# Redesigning a minibinder against a Planctomycetota CYTH domain-containing protein

The target, a CYTH domain-containing protein from Planctomycetota: MSAEIERVYLLRALPTPLPHGEVWRIDQGYLPLAPVAPYQLEGRLRRITHSDGSIEHIHTIKSGIGLVRQEIERSIDPETFAREWPRTIGRRLEKVRTRISVGDRLWEIDQFTQIPLVLAECELPSTDAPLDIPDWLAPFIVREVTEEPAFRNAELALRSGLLTGQ

The starting minibinder: GKFKFNINLPLEGITREDVAVILLMMLYLLGEPIEDDEDKKLFEKYVDNTYKYLKRKAKGMTLEEFKRELEKAAEKFLEARAAR

This is the structural model for those sequences.
């Protein structure tokens, strides 16, 4: 059983043409967590607005310790989301995610709405798994940024908060 | 609501620390973080008991049964804390 593994690419622009895929509008924010020694947890709230107008609210916790990084999440009701959302001020991002299936791979193309940034992500079953870049995507790739801390969503949320005052 | 787990462990290789972290993550998602030393001591007891049980049973346990046992352990801890 391998860890959840992603490759992340910086794009110069949203691909045109973009293949059909499920579109999500994402509003996301990071909670201040007190560390529980020896553990360090990262809390995240996400609102997903689907193309049909339906809305999901998700609370996710990630761990950076242990055998493999673990992620647990729970759907929460809108009242809980609204009560907790103010705690994310200064650490928020907004993006439109297009989810495109290519063979057995899922590509997620994230166009951030508050900063001039487009990322492509693909989850892999292992670090060694081959990944073919689709023809519709390849011309738009600037470089792989998988290991660059500045492109982690928590860092992007902080940057977006600084730029927007949100 | 139910928890969704993105946990990539070999169940037979689970450590006490893995159990402790997962239970803490569940408590946080439930809005019930551990904030004092007495609750931490009780929590550590539940971590120990849960780890020992899972270690004995992991060979014959599906991932879904494993997740269910962790959910039960978190619930039992919260019941014990509330009864104190």
């Amino acid at each position: 059983m391998s860890a959840e593994i992603e490759r992340v690419y910086l794009l110069r622009a949203l691909p045109t043409p973009l293949p059909h895929g499920e579109v999500w509008r994402i509003d996301q924010g990071y909670l201040p967590l007190a560390p529980v020694a020896p553990y360090q947890l990262e809390g995240r709230l996400r609102r997903i607005t689907h193309s049909d107008g339906s809305i999901e609210h998700i609370h996710t916790i990630k761990s950076g310790i242990g055998l493999v990084r673990q992620e647990i999440e729970r759907s929460i009701d809108p009242e809980t989301f609204a009560r907790e959302w103010p705690r994310t001020i200064g650490r928020r991002l907004e993006k439109v995610r297009t989810r495109i299936s290519v063979g057995d791979r899922l590509w997620e193309i994230d166009q951030f709405t508050q900063i001039p940034l487009v990322l492509a992500e693909c989850e892999l079953p292992s670090t060694d798994a081959p990944l073919d870049i689709p023809d519709w995507l390849a011309p738009f790739i600037v470089r792989e940024v998988t290991e660059e801390p500045a492109f982690r969503n928590a860092e992007l949320a902080l940057r977006s908060g600084l730029l927007t005052g949100q | 609501g139910k928890f969704k787990f993105n946990i990539n462990l070999p169940l037979e290789g689970i450590t006490r620390e893995d159990v402790a972290v997962i239970l803490l993550m569940m408590l946080y998602l439930l809005g019930e973080p551990i904030e004092d030393d007495e609750d931490k001591k009780l929590f550590e007891k539940y971590v120990d008991n849960t780890y020992k049980y899972l270690k004995r049973k992991a060979k014959g346990m599906t991932l879904e049964e494993f997740k269910r046992e962790l959910e039960k352990a978190a619930e039992k801890f919260l019941e014990a804390r509330a009864a104190r």

Every structure and effect on binding described here is a model's prediction, plausible but never measured.

## Round 1: N6H

N6H ranked level with the starting design, which remained the baseline. In the binder's strand, N6 had hydrogen-bonded to target E71 both directly and backbone to backbone. Histidine kept the backbone pairing but directed its other hydrogen bond to target E4. New contacts from binder I7, N8 and L11 brought no net benefit.

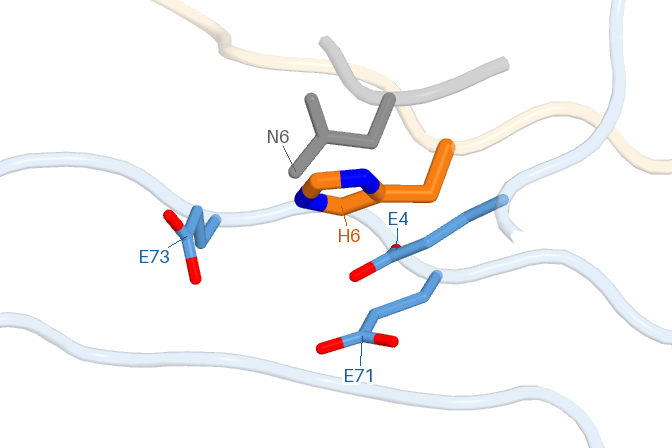
N6H beside target E4, E71 and E73, with the old side chain gray, the new one orange and target residues blue. These views use one predicted model apiece and draw its polar contacts as dashes; only those that persist from model to model count as bonds in the text.

## Round 2: M26L

Predicted affinity was higher with M26L, and it became the baseline. From the binder's first helix, methionine had only grazed target I72, whereas leucine packed against it. A branched, less flexible side chain probably suited this hydrophobic spot, although binder L29 lost its contact with target E73.

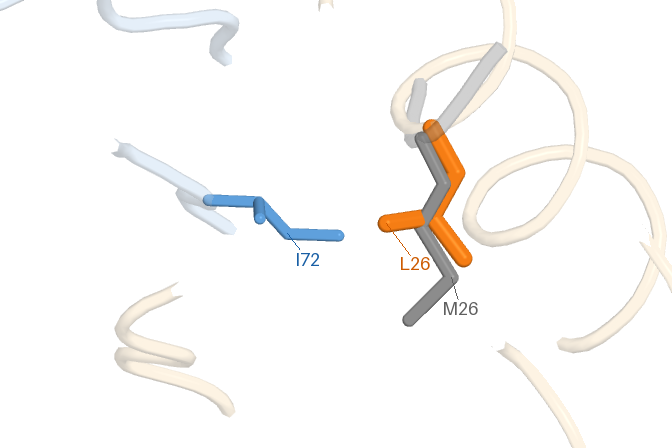
M26L next to target I72.

## Round 3: V21A

V21A ranked lower and was dropped. Both valine and alanine rested against target Y39 from the first helix, so the contacts offered no clear explanation. Alanine may simply have filled too little space.

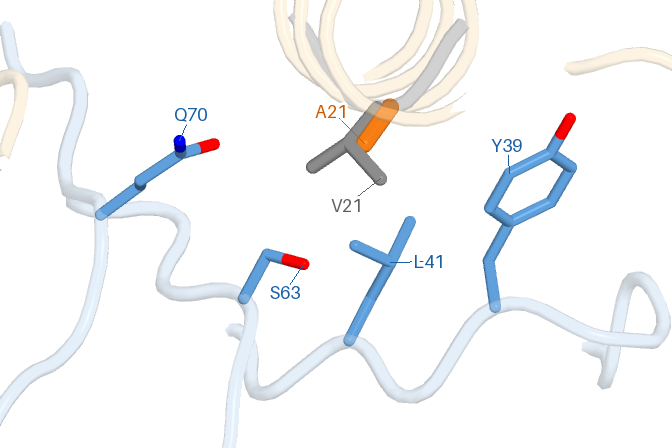
V21A with target Y39, L41, S63 and Q70.

## Round 4: N8Q+V21N+M25I+I34F

With N8Q+V21N+M25I+I34F, predicted affinity was lower, and the baseline stood. In the binder's helix, N21 traded target Y39 for S63. I25 kept target I61, Q70 and I72 and added S63, but lost methionine's reach to L41, K62 and E71. In the binder's loops, Q8 remained peripheral and F34 settled against target V36. Thinner packing along the helix was a plausible cost, but no single change could be blamed.

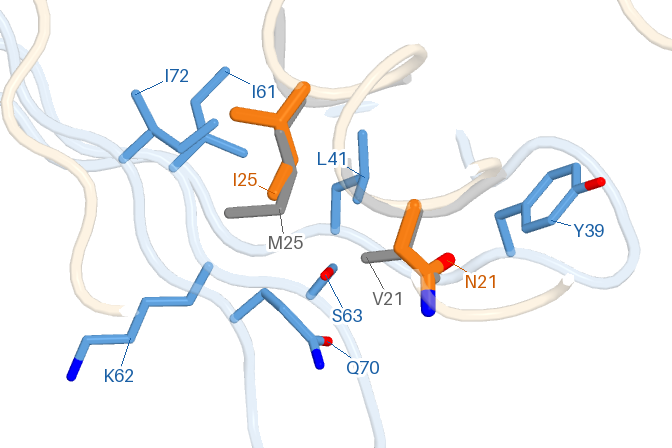
M25I and V21N among target Y39, L41, I61, K62, S63, Q70 and I72.

## Round 5: I34F

On its own, I34F ranked higher and was carried forward. Isoleucine, in the loop after the binder's first helix, had scarcely reached target V36, and the larger aromatic ring evidently closed the gap. Binder E32 also gained a salt bridge to target R87, while binder K40 lost a hydrogen bond to the backbone of target A37. The previous round's loss therefore probably arose from the accompanying changes.

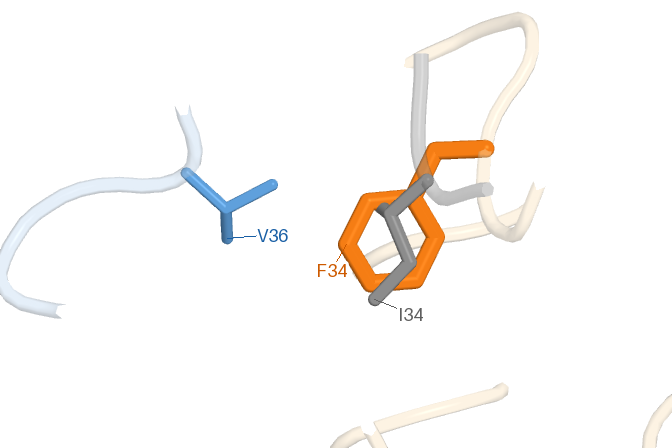
I34F beside target V36.

## Round 6: F3H+I7M+N8Y+E17F

F3H+I7M+N8Y+E17F ranked far lower and was discarded. Binder H3 kept target R74 but lost I72, while M7 kept I72 but lost Q70. Binder Y8 gave up target S2 and gained a hydrogen bond from its backbone to Q70, and binder F17 added P38 to the existing Y39 contact. Taking a hydrophobic ring away from target I72 may have hurt, though that change was not isolated.

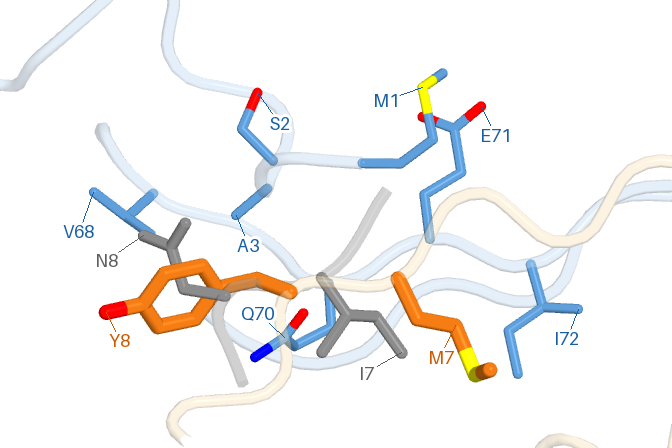
I7M and N8Y with target M1, S2, A3, V68, Q70, E71 and I72.

## Round 7: N8Q

N8Q left predicted affinity essentially unchanged, and the baseline kept asparagine. That binder loop residue had lain against target S2 and A3, whereas glutamine only brushed S2. This packing on the target's N-terminus apparently counted for little.

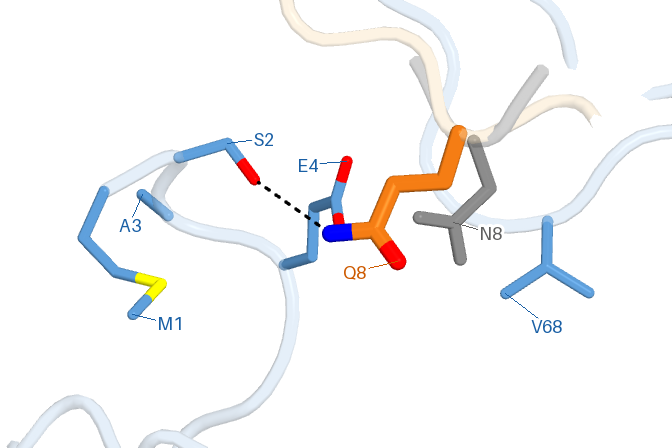
N8Q near target M1, S2, A3, E4 and V68.

## Round 8: I7L+N8Q+A20G+V21T

The combination I7L+N8Q+A20G+V21T gave a higher predicted affinity and became the baseline. Binder Q8 now packed against target A3 and V68, and its backbone hydrogen-bonded to Q70. The other changes loosened contacts: binder L7 only skimmed target Q70 and I72, and G20 and T21 eased away from target Y39. Meanwhile, binder E17 reached target P38, and binder F43 reached Y39.

A small resettling of the interface might account for the gain. N8Q had been neutral alone, and none of these changes could be credited individually.

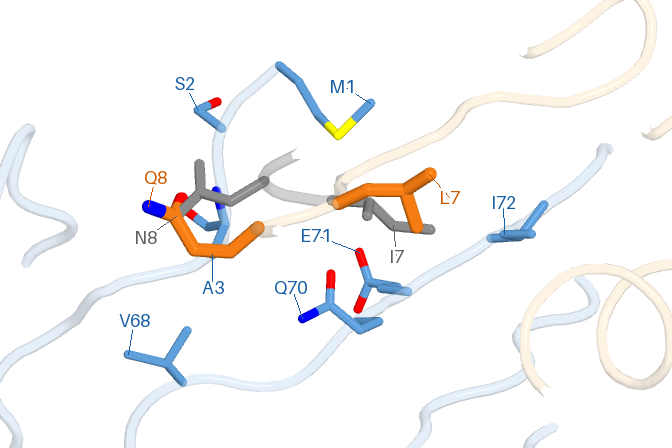
I7L and N8Q alongside target M1, S2, A3, V68, Q70, E71 and I72.

## Round 9: F5L

Predicted affinity fell sharply with F5L, so phenylalanine stayed. Either residue packed against target I72 from the binder's strand, and the only contact lost was between binder L29 and target T60. That hardly explained so large a drop. Perhaps the ring's bulk was needed to cover I72 and brace the strand against the helix.

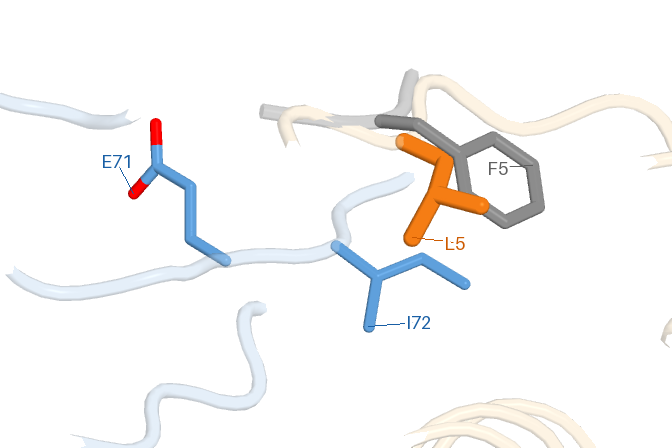
F5L next to target E71 and I72.

## Round 10: L29Y

L29Y ranked far below the baseline and was not kept. From the binder's first helix, leucine had nestled against target H59, T60, I61, I72 and E73, with its backbone hydrogen-bonded to R74. With tyrosine, the binder could not be placed reliably on the target. A longer, rigid ring with a polar tip probably did not fit this snug site.

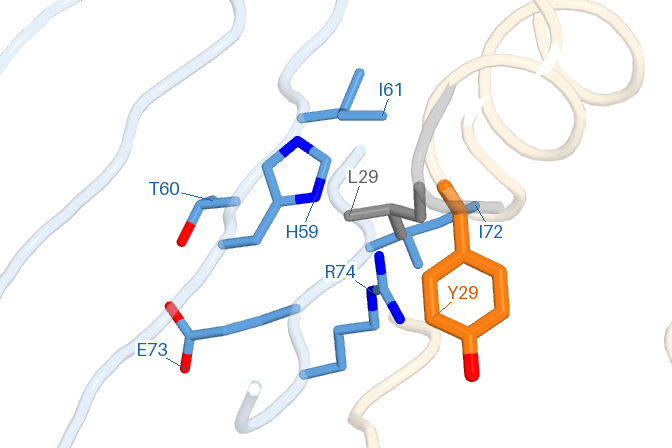
L29Y with target H59, T60, I61, I72, E73 and R74.

## Round 11: K4R

K4R made no appreciable difference to the ranking, and lysine was retained. Arginine preserved the binder strand's backbone pairing and packing with target E73 and added a salt bridge to it. Ion pairs at a protein surface compete with water, which may be why this one earned nothing.

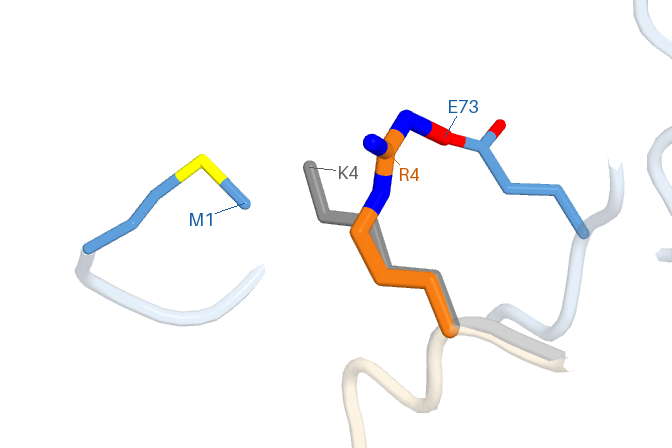
K4R near target M1 and E73.

## Round 12: T21M

Predicted affinity held steady with T21M, leaving the baseline as it was. Threonine had made only glancing contact with target Y39, L41 and S63. Methionine packed against Y39, S63 and Q70, and binder L7 regained Q70. There was evidently room for a longer side chain on this part of the helix, but the cost of ordering it may have offset the extra packing.

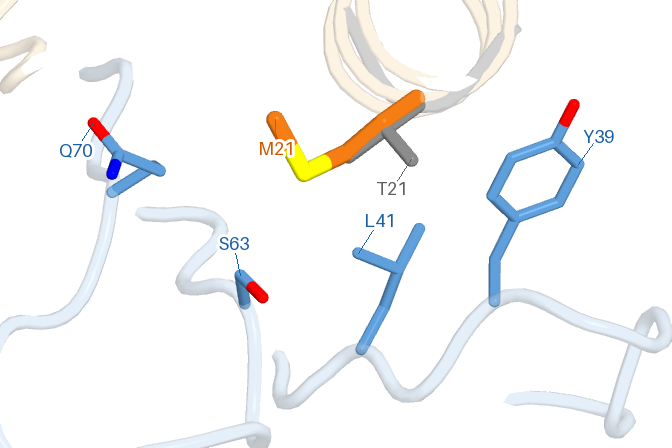
T21M among target Y39, L41, S63 and Q70.

## Round 13: K2D+K4N+M25V+L30W

K2D+K4N+M25V+L30W ranked much lower and was set aside. No trustworthy binding arrangement emerged, so only the old contacts could be read. Binder M25 had stretched across target L41, I61 to S63 and Q70 to I72, a span valine was unlikely to cover. Replacing binder K2 and K4 removed positive charge near target E73, and W30 added bulk where leucine had just grazed target R74. Any of these could have contributed.

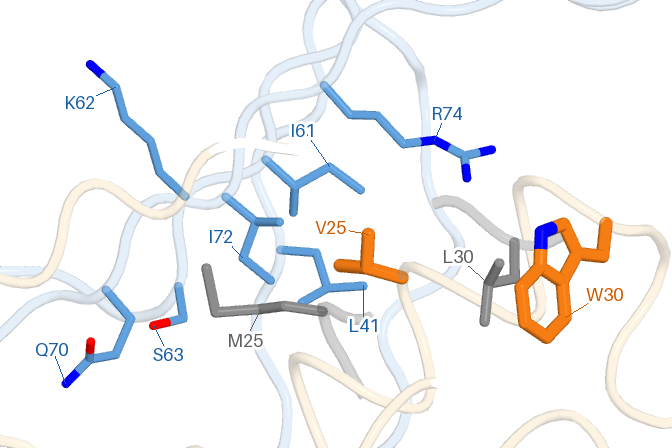
M25V and L30W with target L41, I61, K62, S63, Q70, I72 and R74.

## Round 14: L24K

For L24K, predicted affinity was far lower, and leucine stayed. It had packed from the first helix against target V36, Y39 and L41, of which lysine kept only V36. Binder E17, Y28 and F34 also lost their contacts with target P38, L33 and V36, respectively, despite small gains elsewhere. A charged group was presumably a poor match for this hydrophobic patch.

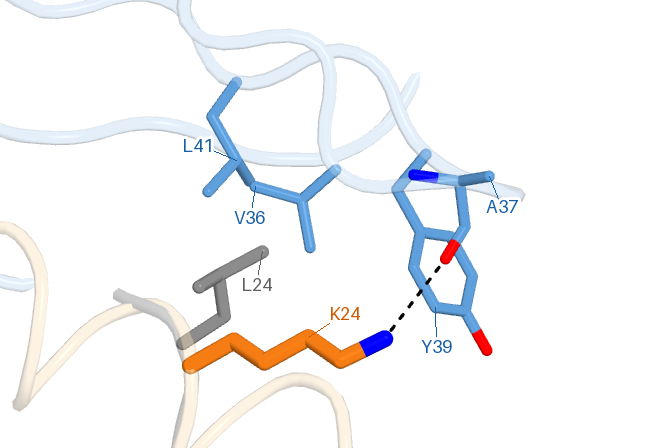
L24K beside target V36, A37, Y39 and L41.

## Round 15: Q8D

Q8D ranked about the same as the baseline, which kept glutamine. In the binder's loop, the shorter aspartate lost target V68 but retained A3 and the hydrogen bond from its backbone to Q70. That bond needed no particular side chain, which may explain the tolerance.

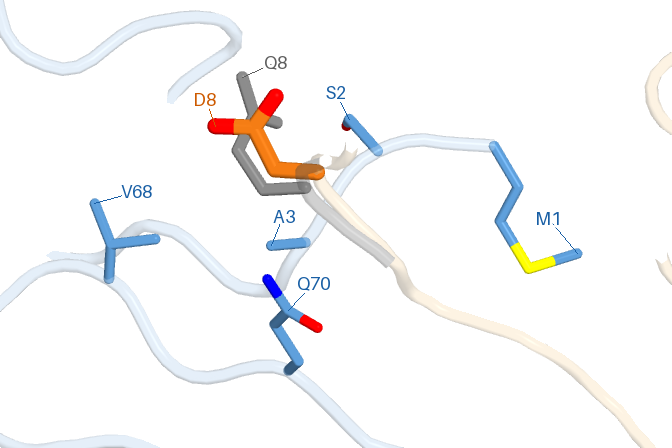
Q8D with target M1, S2, A3, V68 and Q70.

## What the predictions favored

The best design came from round 8 and carried I7L+N8Q+A20G+V21T+M26L+I34F. It ranked far higher than the start, with a confidently modelled interface.

Its sequence: GKFKFNLQLPLEGITREDVGTILLMLLYLLGEPFEDDEDKKLFEKYVDNTYKYLKRKAKGMTLEEFKRELEKAAEKFLEARAAR

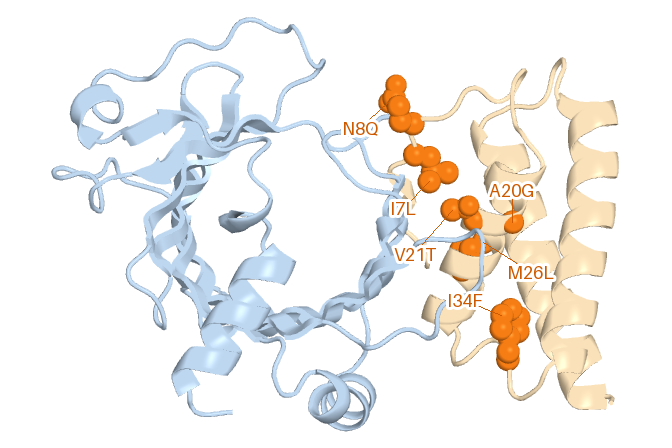
The final complex, with the target pale blue, the binder pale orange and side chains that differ from the start as orange spheres.

The predictions favored well-fitted hydrophobic side chains over two neighboring target surfaces. On the target's strands, around I61 and I72, these were phenylalanine at binder position 5 and leucine at 26 and 29, accompanied by F3, Y28 and the long M25. Around target V36, Y39 and L41, they were leucine at binder position 24 and phenylalanine at 34, supported by F43. The case for keeping F3 and M25 rested on their contacts and on combined changes alone.

Binder K4 and N6 paired with target E73 and E71 through the backbone, and binder E32 formed a salt bridge with target R87. Binder positions 4, 6 and 8 each tolerated other polar side chains, and 21 accepted threonine or methionine, but added contacts there did not by themselves raise predicted affinity. The binder changes to avoid were shrinking F5, enlarging L29 to tyrosine, putting lysine at 24 and, less severely, trimming 21 to alanine.